Mutating a nanobody against a Sphingomonas HIRAN domain protein

The starting design is a 123-residue nanobody modelled against a HIRAN domain-containing protein from Sphingomonas.

Target sequence: MGCNDFSLPAVGEVYDNEDGTSRQDELRLLVPGDVLALVREPDNPHDRMAVAIFTARGVRVGYLRRDRAVWVGSKIDRGYPINVIVERVKGAHLQGAKLGLVMRVNMDGEEPELDEQPVRRAAA

Starting nanobody: QVQLQESGGGLVQAGDSLRLSCAASGRTSRIKAMGWFRQAPGKEREFVAASSRRTYYADSVKGRFTISRNNAKNTVYLQMNSLKPEDTAVYYCVALYVEYLDDLGYNASGFYWGQGTQVTVSS

Co-folded model of the target and the binder:
Amino acid sequence: MGCNDFSLPAVGEVYDNEDGTSRQDELRLLVPGDVLALVREPDNPHDRMAVAIFTARGVRVGYLRRDRAVWVGSKIDRGYPINVIVERVKGAHLQGAKLGLVMRVNMDGEEPELDEQPVRRAAA
Amino acid sequence: QVQLQESGGGLVQAGDSLRLSCAASGRTSRIKAMGWFRQAPGKEREFVAASSRRTYYADSVKGRFTISRNNAKNTVYLQMNSLKPEDTAVYYCVALYVEYLDDLGYNASGFYWGQGTQVTVSS
């Protein structure tokens, strides 16, 4: 059932990680359906409410926008069974464009479903 | 908590094969991916392979290493063929874990790491 799924865009995809790994290079390797994890970073020196997005390769590719991070972080802290996959990589069809990440999220323990013809769904 | 136990490391000669195993125990229902990193002396840890909905490999090991998973045993394997001296490293099992309530010591990257197993490939 995908009716409780929703889409979330990432922010910060254009910056490199502190260890020198490239978020942009990692995004080039992602395909729809790839698993993602949302990880709180309470020790983040710029934002203690930060929620980072990691790939199965262990590379941070971005963050949730601040308003979403507070809400989602609360769900994470309360043990909600959150499942996240890549919905799409924005800009992948354009040479030289900076890439963006859109995630598909379920917070009810179900696996998120991808739509080929998106139907408007409630945003969370 | 999740605990990871690696096995299968050792000393081999170039061209040989080894198979690493990593068994996960504890709260394993929240593991989304399992895989392997390695760290050679004086170098940073590097990604080797991961298994989730699909498998992922570093370019340096593609075609030589194969990751597989037994979900019933919560175990991931790394079959390493055609080993080279440059494959010498400590190999770490890693689990990508969904972080949740009460701050149970989940690390900041969302990963649990094993203790590591040494692989040494002599020429």

All structures and binding effects described here are computed, not measured. Residues are numbered sequentially along each chain, without an antibody numbering scheme.

The nanobody's CDR2 lies along a target loop. R53 hydrogen bonds to the backbone of target G33 and pairs with E111, while R54 bonds to the L29 backbone, rests on V31 and forms a salt bridge with D34. Y56 also meets target D34. In CDR3, L96 contacts target A37, Y100 and L101 contact G79, and F111 lies against F54 and G58. CDR1 residue K32 reaches target V35 and N83, and framework F47 rests on target R57. Each candidate is built from and compared with the working design, the best one so far.

What happens with Y to N at position 56? This CDR2 tyrosine hydrogen bonds to target D34 and packs against D34, A56 and R57.

Prediction: Affinity is expected to fall, and the complex cannot be modelled reliably. Asparagine can form hydrogen bonds, but probably lacks the reach and broad face of the ring. Y56 stays.

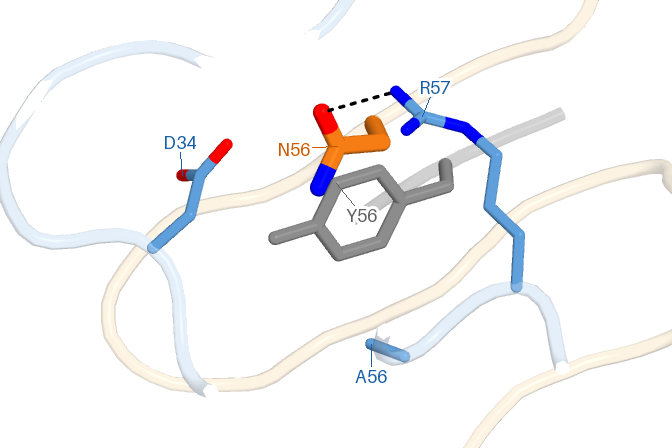
Y to N at position 56 near target D34, A56 and R57, with the old side chain gray, the new one orange and target residues blue. Throughout, dashed lines are the polar contacts of just the one model drawn; the discussion ignores those that don't recur across predictions.

What about S to D at position 52, L to I at position 96 and S to T at position 109? S52 in CDR2 grazes target V35 and A56. In CDR3, L96 rests on target A37 and S109 brushes V39.

Prediction: Predicted binding is improved, and all three mutations enter the working design. D52 packs against target V35 and bonds to its backbone, despite the like charge of D34 nearby. I96 now contacts target A56, T109 skims L38 and V39, and the salt bridge to target E111 passes from R53 to K32. The new hydrogen bond may help, but the mutations share the credit.

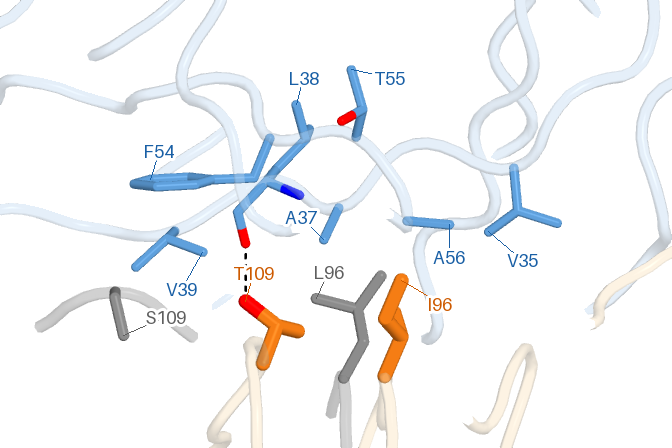
L to I at position 96 and S to T at position 109, with target V35, A37, L38, V39 and A56.

How does the design respond to Y to G at position 97 and Y to T at position 100? In CDR3, Y97 has no lasting target contact, while Y100 now rests on target P81.

Prediction: Predicted affinity rises, and both are carried forward. G97 lightly touches target I82, and T100 makes no stable contact. Nanobody F37 gains packing on target G58, and F111 on A37. Shedding bulk may let the loop settle closer.

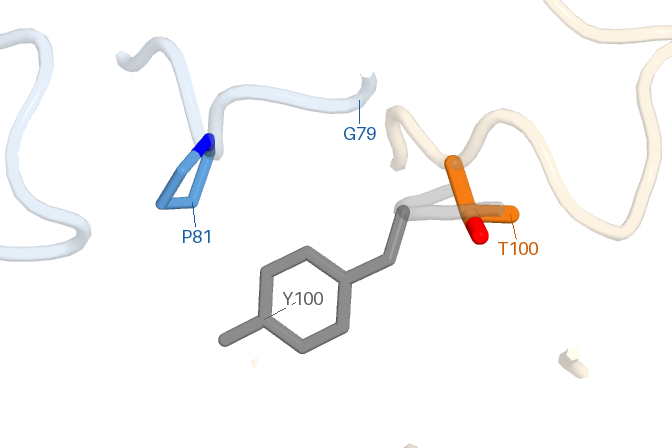
Y to T at position 100, beside target G79 and P81.

What follows from K to S at position 32 and L to M at position 101? K32 pairs with target E111, and L101 lies against target D77, R78 and G79.

Prediction: Predicted binding is essentially unchanged, so neither is kept. S32 trades the salt bridge for packing on target V35, M101 finds no regular partner, and F37 leaves target G58. The lost contacts may matter little, or the new one may offset them.

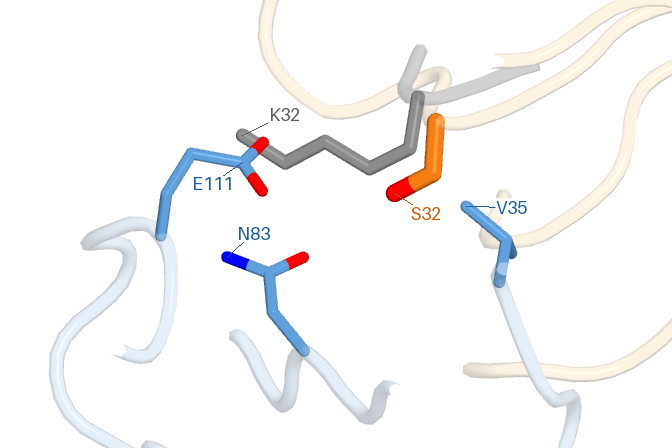
K to S at position 32, with target V35, N83 and E111.

And D to H at position 52 with F to Y at position 111? D52 contacts target V35, and F111 covers target A37, F54 and G58.

Prediction: The pair is expected to reduce affinity and is set aside. H52 keeps the V35 contacts. Y111 loses target A37 but bonds to the backbones of T55 and G58. Nanobody R30 and N107 also gain hydrogen bonds, while Y56 loses its packing on target R57. Lost packing may outweigh the added bonds, though the contacts give no clear explanation.

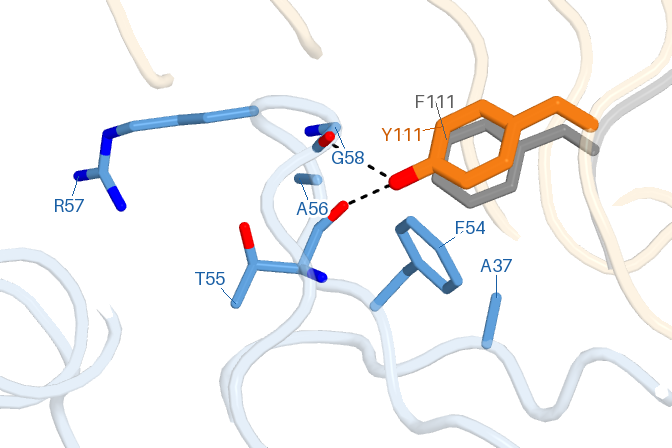
F to Y at position 111, among target A37, F54, T55 and G58.

What does G to D at position 110 do? This CDR3 glycine just reaches target A37 and L38.

Prediction: Predicted affinity falls sharply, with no dependable pose, and G110 stays. There may be little room for a side chain against this nonpolar strand, or the loop may need glycine's flexibility.

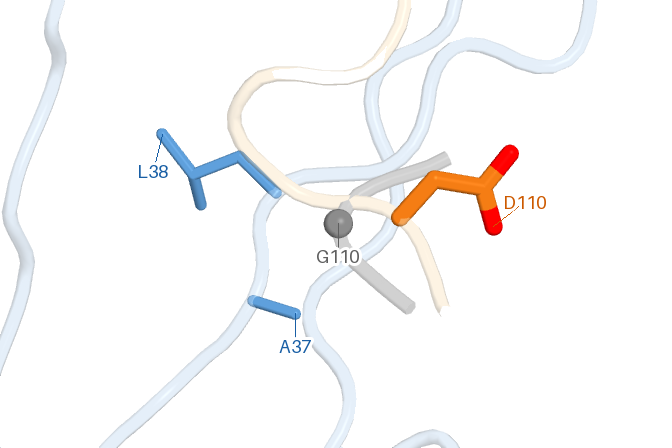
G to D at position 110, next to target A37 and L38.

What if R to Y at position 30, G to Y at position 110 and F to Q at position 111 are combined? R30 in CDR1 rests on target P81, G110 skims target A37 and L38, and F111 covers target A37, F54 and G58.

Prediction: Predicted binding is greatly reduced, the pose is uncertain, and the candidate is dropped. Crowding at 110 and a polar amide replacing the ring at 111 are both plausible causes.

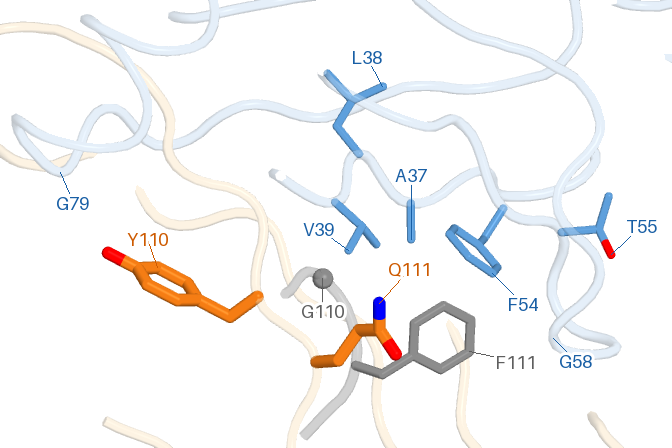
F to Q at position 111 and G to Y at position 110, overlaid on the working design's pose near target A37, L38, F54 and G58.

How does D to G at position 52 fare? The aspartate sits close to target D34, packs on V35 and bonds to its backbone.

Prediction: Predicted affinity falls, so D52 remains. G52 has no consistent contact, although K32 picks up packing on target V35. The aspartate's contacts appear to be worth more than relief from charge repulsion.

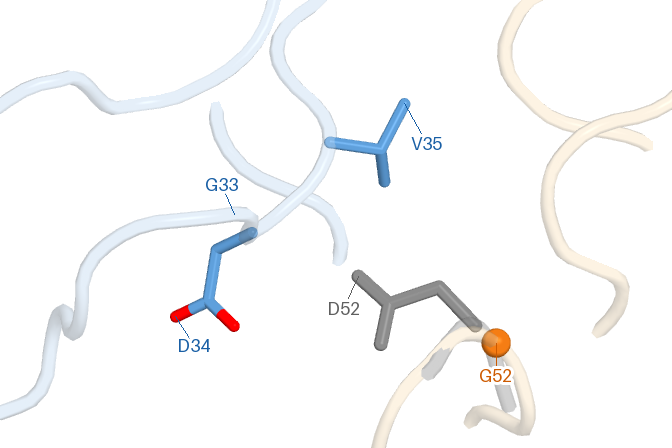
D to G at position 52, beside target G33, D34 and V35.

What comes of R to Q at position 54 and Y to F at position 56? R54 contacts target L29 and V31 and pairs with D34, near the like-charged R57. Y56 bonds to D34 and leans on target A56 and R57.

Prediction: A large drop in affinity is expected, no credible pose emerges, and neither is adopted. Removing the charge and the hydroxyl together probably leaves target D34 without its partners.

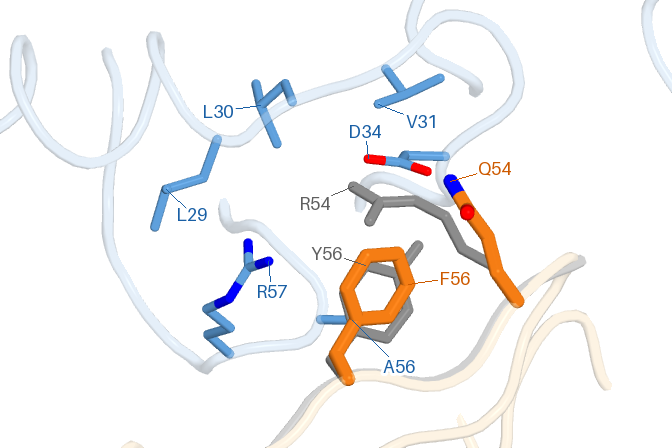
R to Q at position 54 and Y to F at position 56, overlaid on the working design's pose near target L29, V31, D34 and R57.

What about D to R at position 52, I to V at position 96 and L to D at position 101? These residues contact target V35, A56 and D77 through G79, respectively.

Prediction: Predicted binding is much reduced, without a trustworthy pose, and the working design stands. Arginine could complement target D34 but may be too long to fit. Valine offers less packing, and D101 might repel target D77.

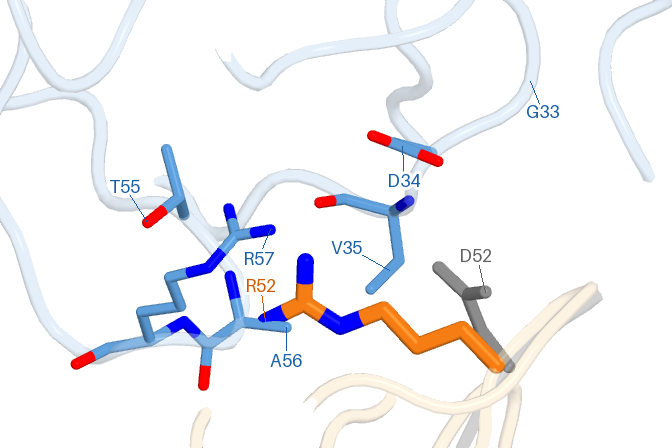
D to R at position 52, overlaid on the working design's pose near target D34, V35 and R57.

What is the effect of T to G at position 109? The threonine makes only glancing contact with target A37, L38 and V39.

Prediction: This is expected to reduce affinity, and T109 is retained. G109 still brushes target A37 and L38 but misses V39. That small difference explains little, and glycine may instead loosen the loop.

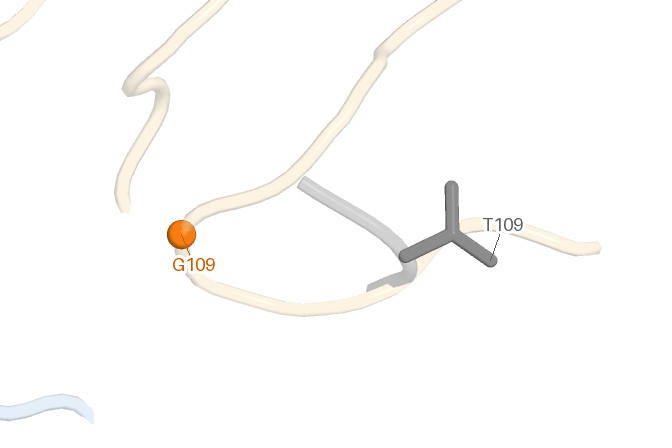
T to G at position 109, with the earlier nanobody overlaid on the new pose and no target residue close enough to draw.

How do R to G at position 53, I to S at position 96 and F to V at position 111 act together? R53 now rests on target G33 and pairs with E111. I96 contacts target A56, and nanobody F111 covers target A37, F54 and G58.

Prediction: Predicted affinity falls steeply, the placement is unreliable, and none is kept. Losing a salt bridge and much nonpolar surface at once probably accounts for it.

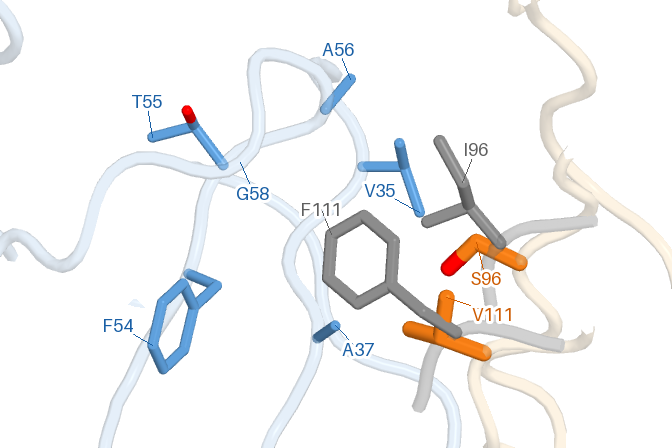
F to V at position 111 and I to S at position 96, overlaid on the working design's pose near target A37, F54, A56 and G58.

What happens with A to L at position 50 and G to I at position 97? A50 in CDR2 grazes target A56, and G97 grazes target I82.

Prediction: Predicted binding is strongly reduced, with no convincing pose, so both small residues stay. One or both sites may be too cramped for a branched side chain.

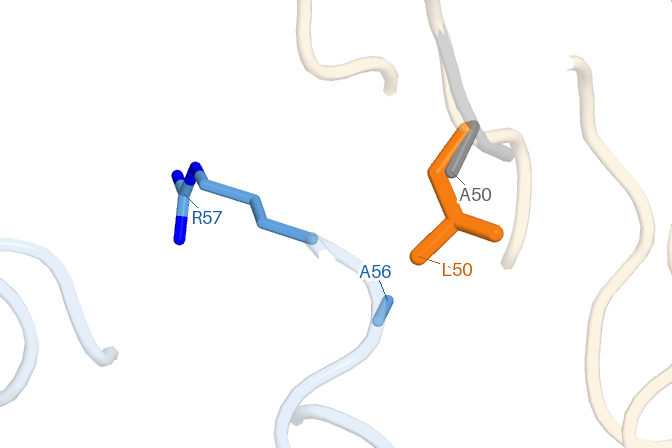
A to L at position 50, overlaid on the working design's pose beside target A56 and R57.

And R to G at position 53 with L to F at position 101? R53 contacts target G33 and E111, while L101 lies along target D77 through G79.

Prediction: The pair is expected to reduce affinity greatly, gives no reliable pose and is discarded. Both candidates lacking R53 fare poorly, which suggests it matters, but neither isolates it.

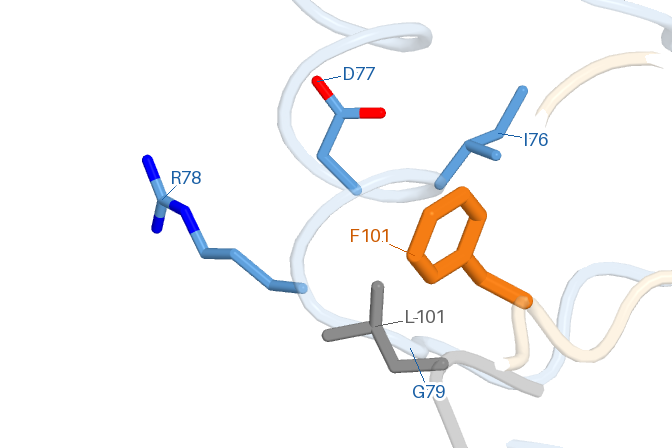
L to F at position 101, near target I76, D77, R78 and G79.

What does T to Y at position 100 do? T100 has no lasting target contact, and the mutation restores the starting residue.

Prediction: Predicted affinity rises markedly, and this becomes the working design. Y100 makes no stable contact either, but nanobody N107 now packs on target D77 and G79 and bonds to the D77 backbone. The tyrosine may act by shaping CDR3. The earlier gain from changing 97 and 100 together thus appears to come from G97.

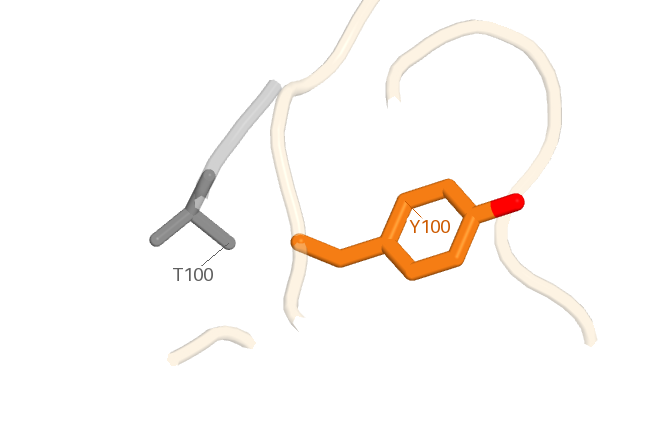
T to Y at position 100, with no target residue close enough to draw.

The best design overall carries D52, I96, G97 and T109. Its predicted binding is greatly improved over the start, and its interface is modelled with confidence.

Final nanobody: QVQLQESGGGLVQAGDSLRLSCAASGRTSRIKAMGWFRQAPGKEREFVAASDRRTYYADSVKGRFTISRNNAKNTVYLQMNSLKPEDTAVYYCVAIGVEYLDDLGYNATGFYWGQGTQVTVSS

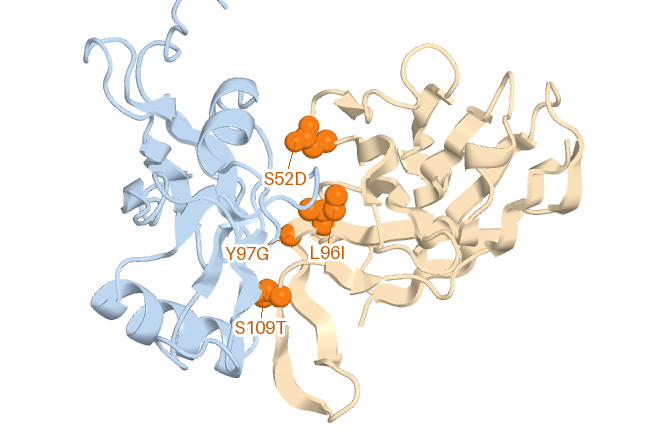
The whole final complex, with the target pale blue, the nanobody pale orange and side chains that differ from the start as orange spheres.

What does this target want from a binder? The predictions favor a CDR2 that meets target D34 with arginine at 54 and tyrosine at 56, and holds target V35 with aspartate at 52. They favor nonpolar packing, with I96 on target A56 and F111 across A37, V39, F54 and G58, supported by framework F37 and F47 on target R57. In CDR3 they favor glycine at 97 and 110, tyrosine at 100, and threonine at 109, which in the final model bonds to the target L38 backbone.

They argue against asparagine at 56, glycine at 52 or 109, and aspartate at 110. On the weaker evidence of combined mutations, they also discourage removing R53, stripping target D34 of its partners, shrinking F111, or adding bulk at 50, 97 or 110.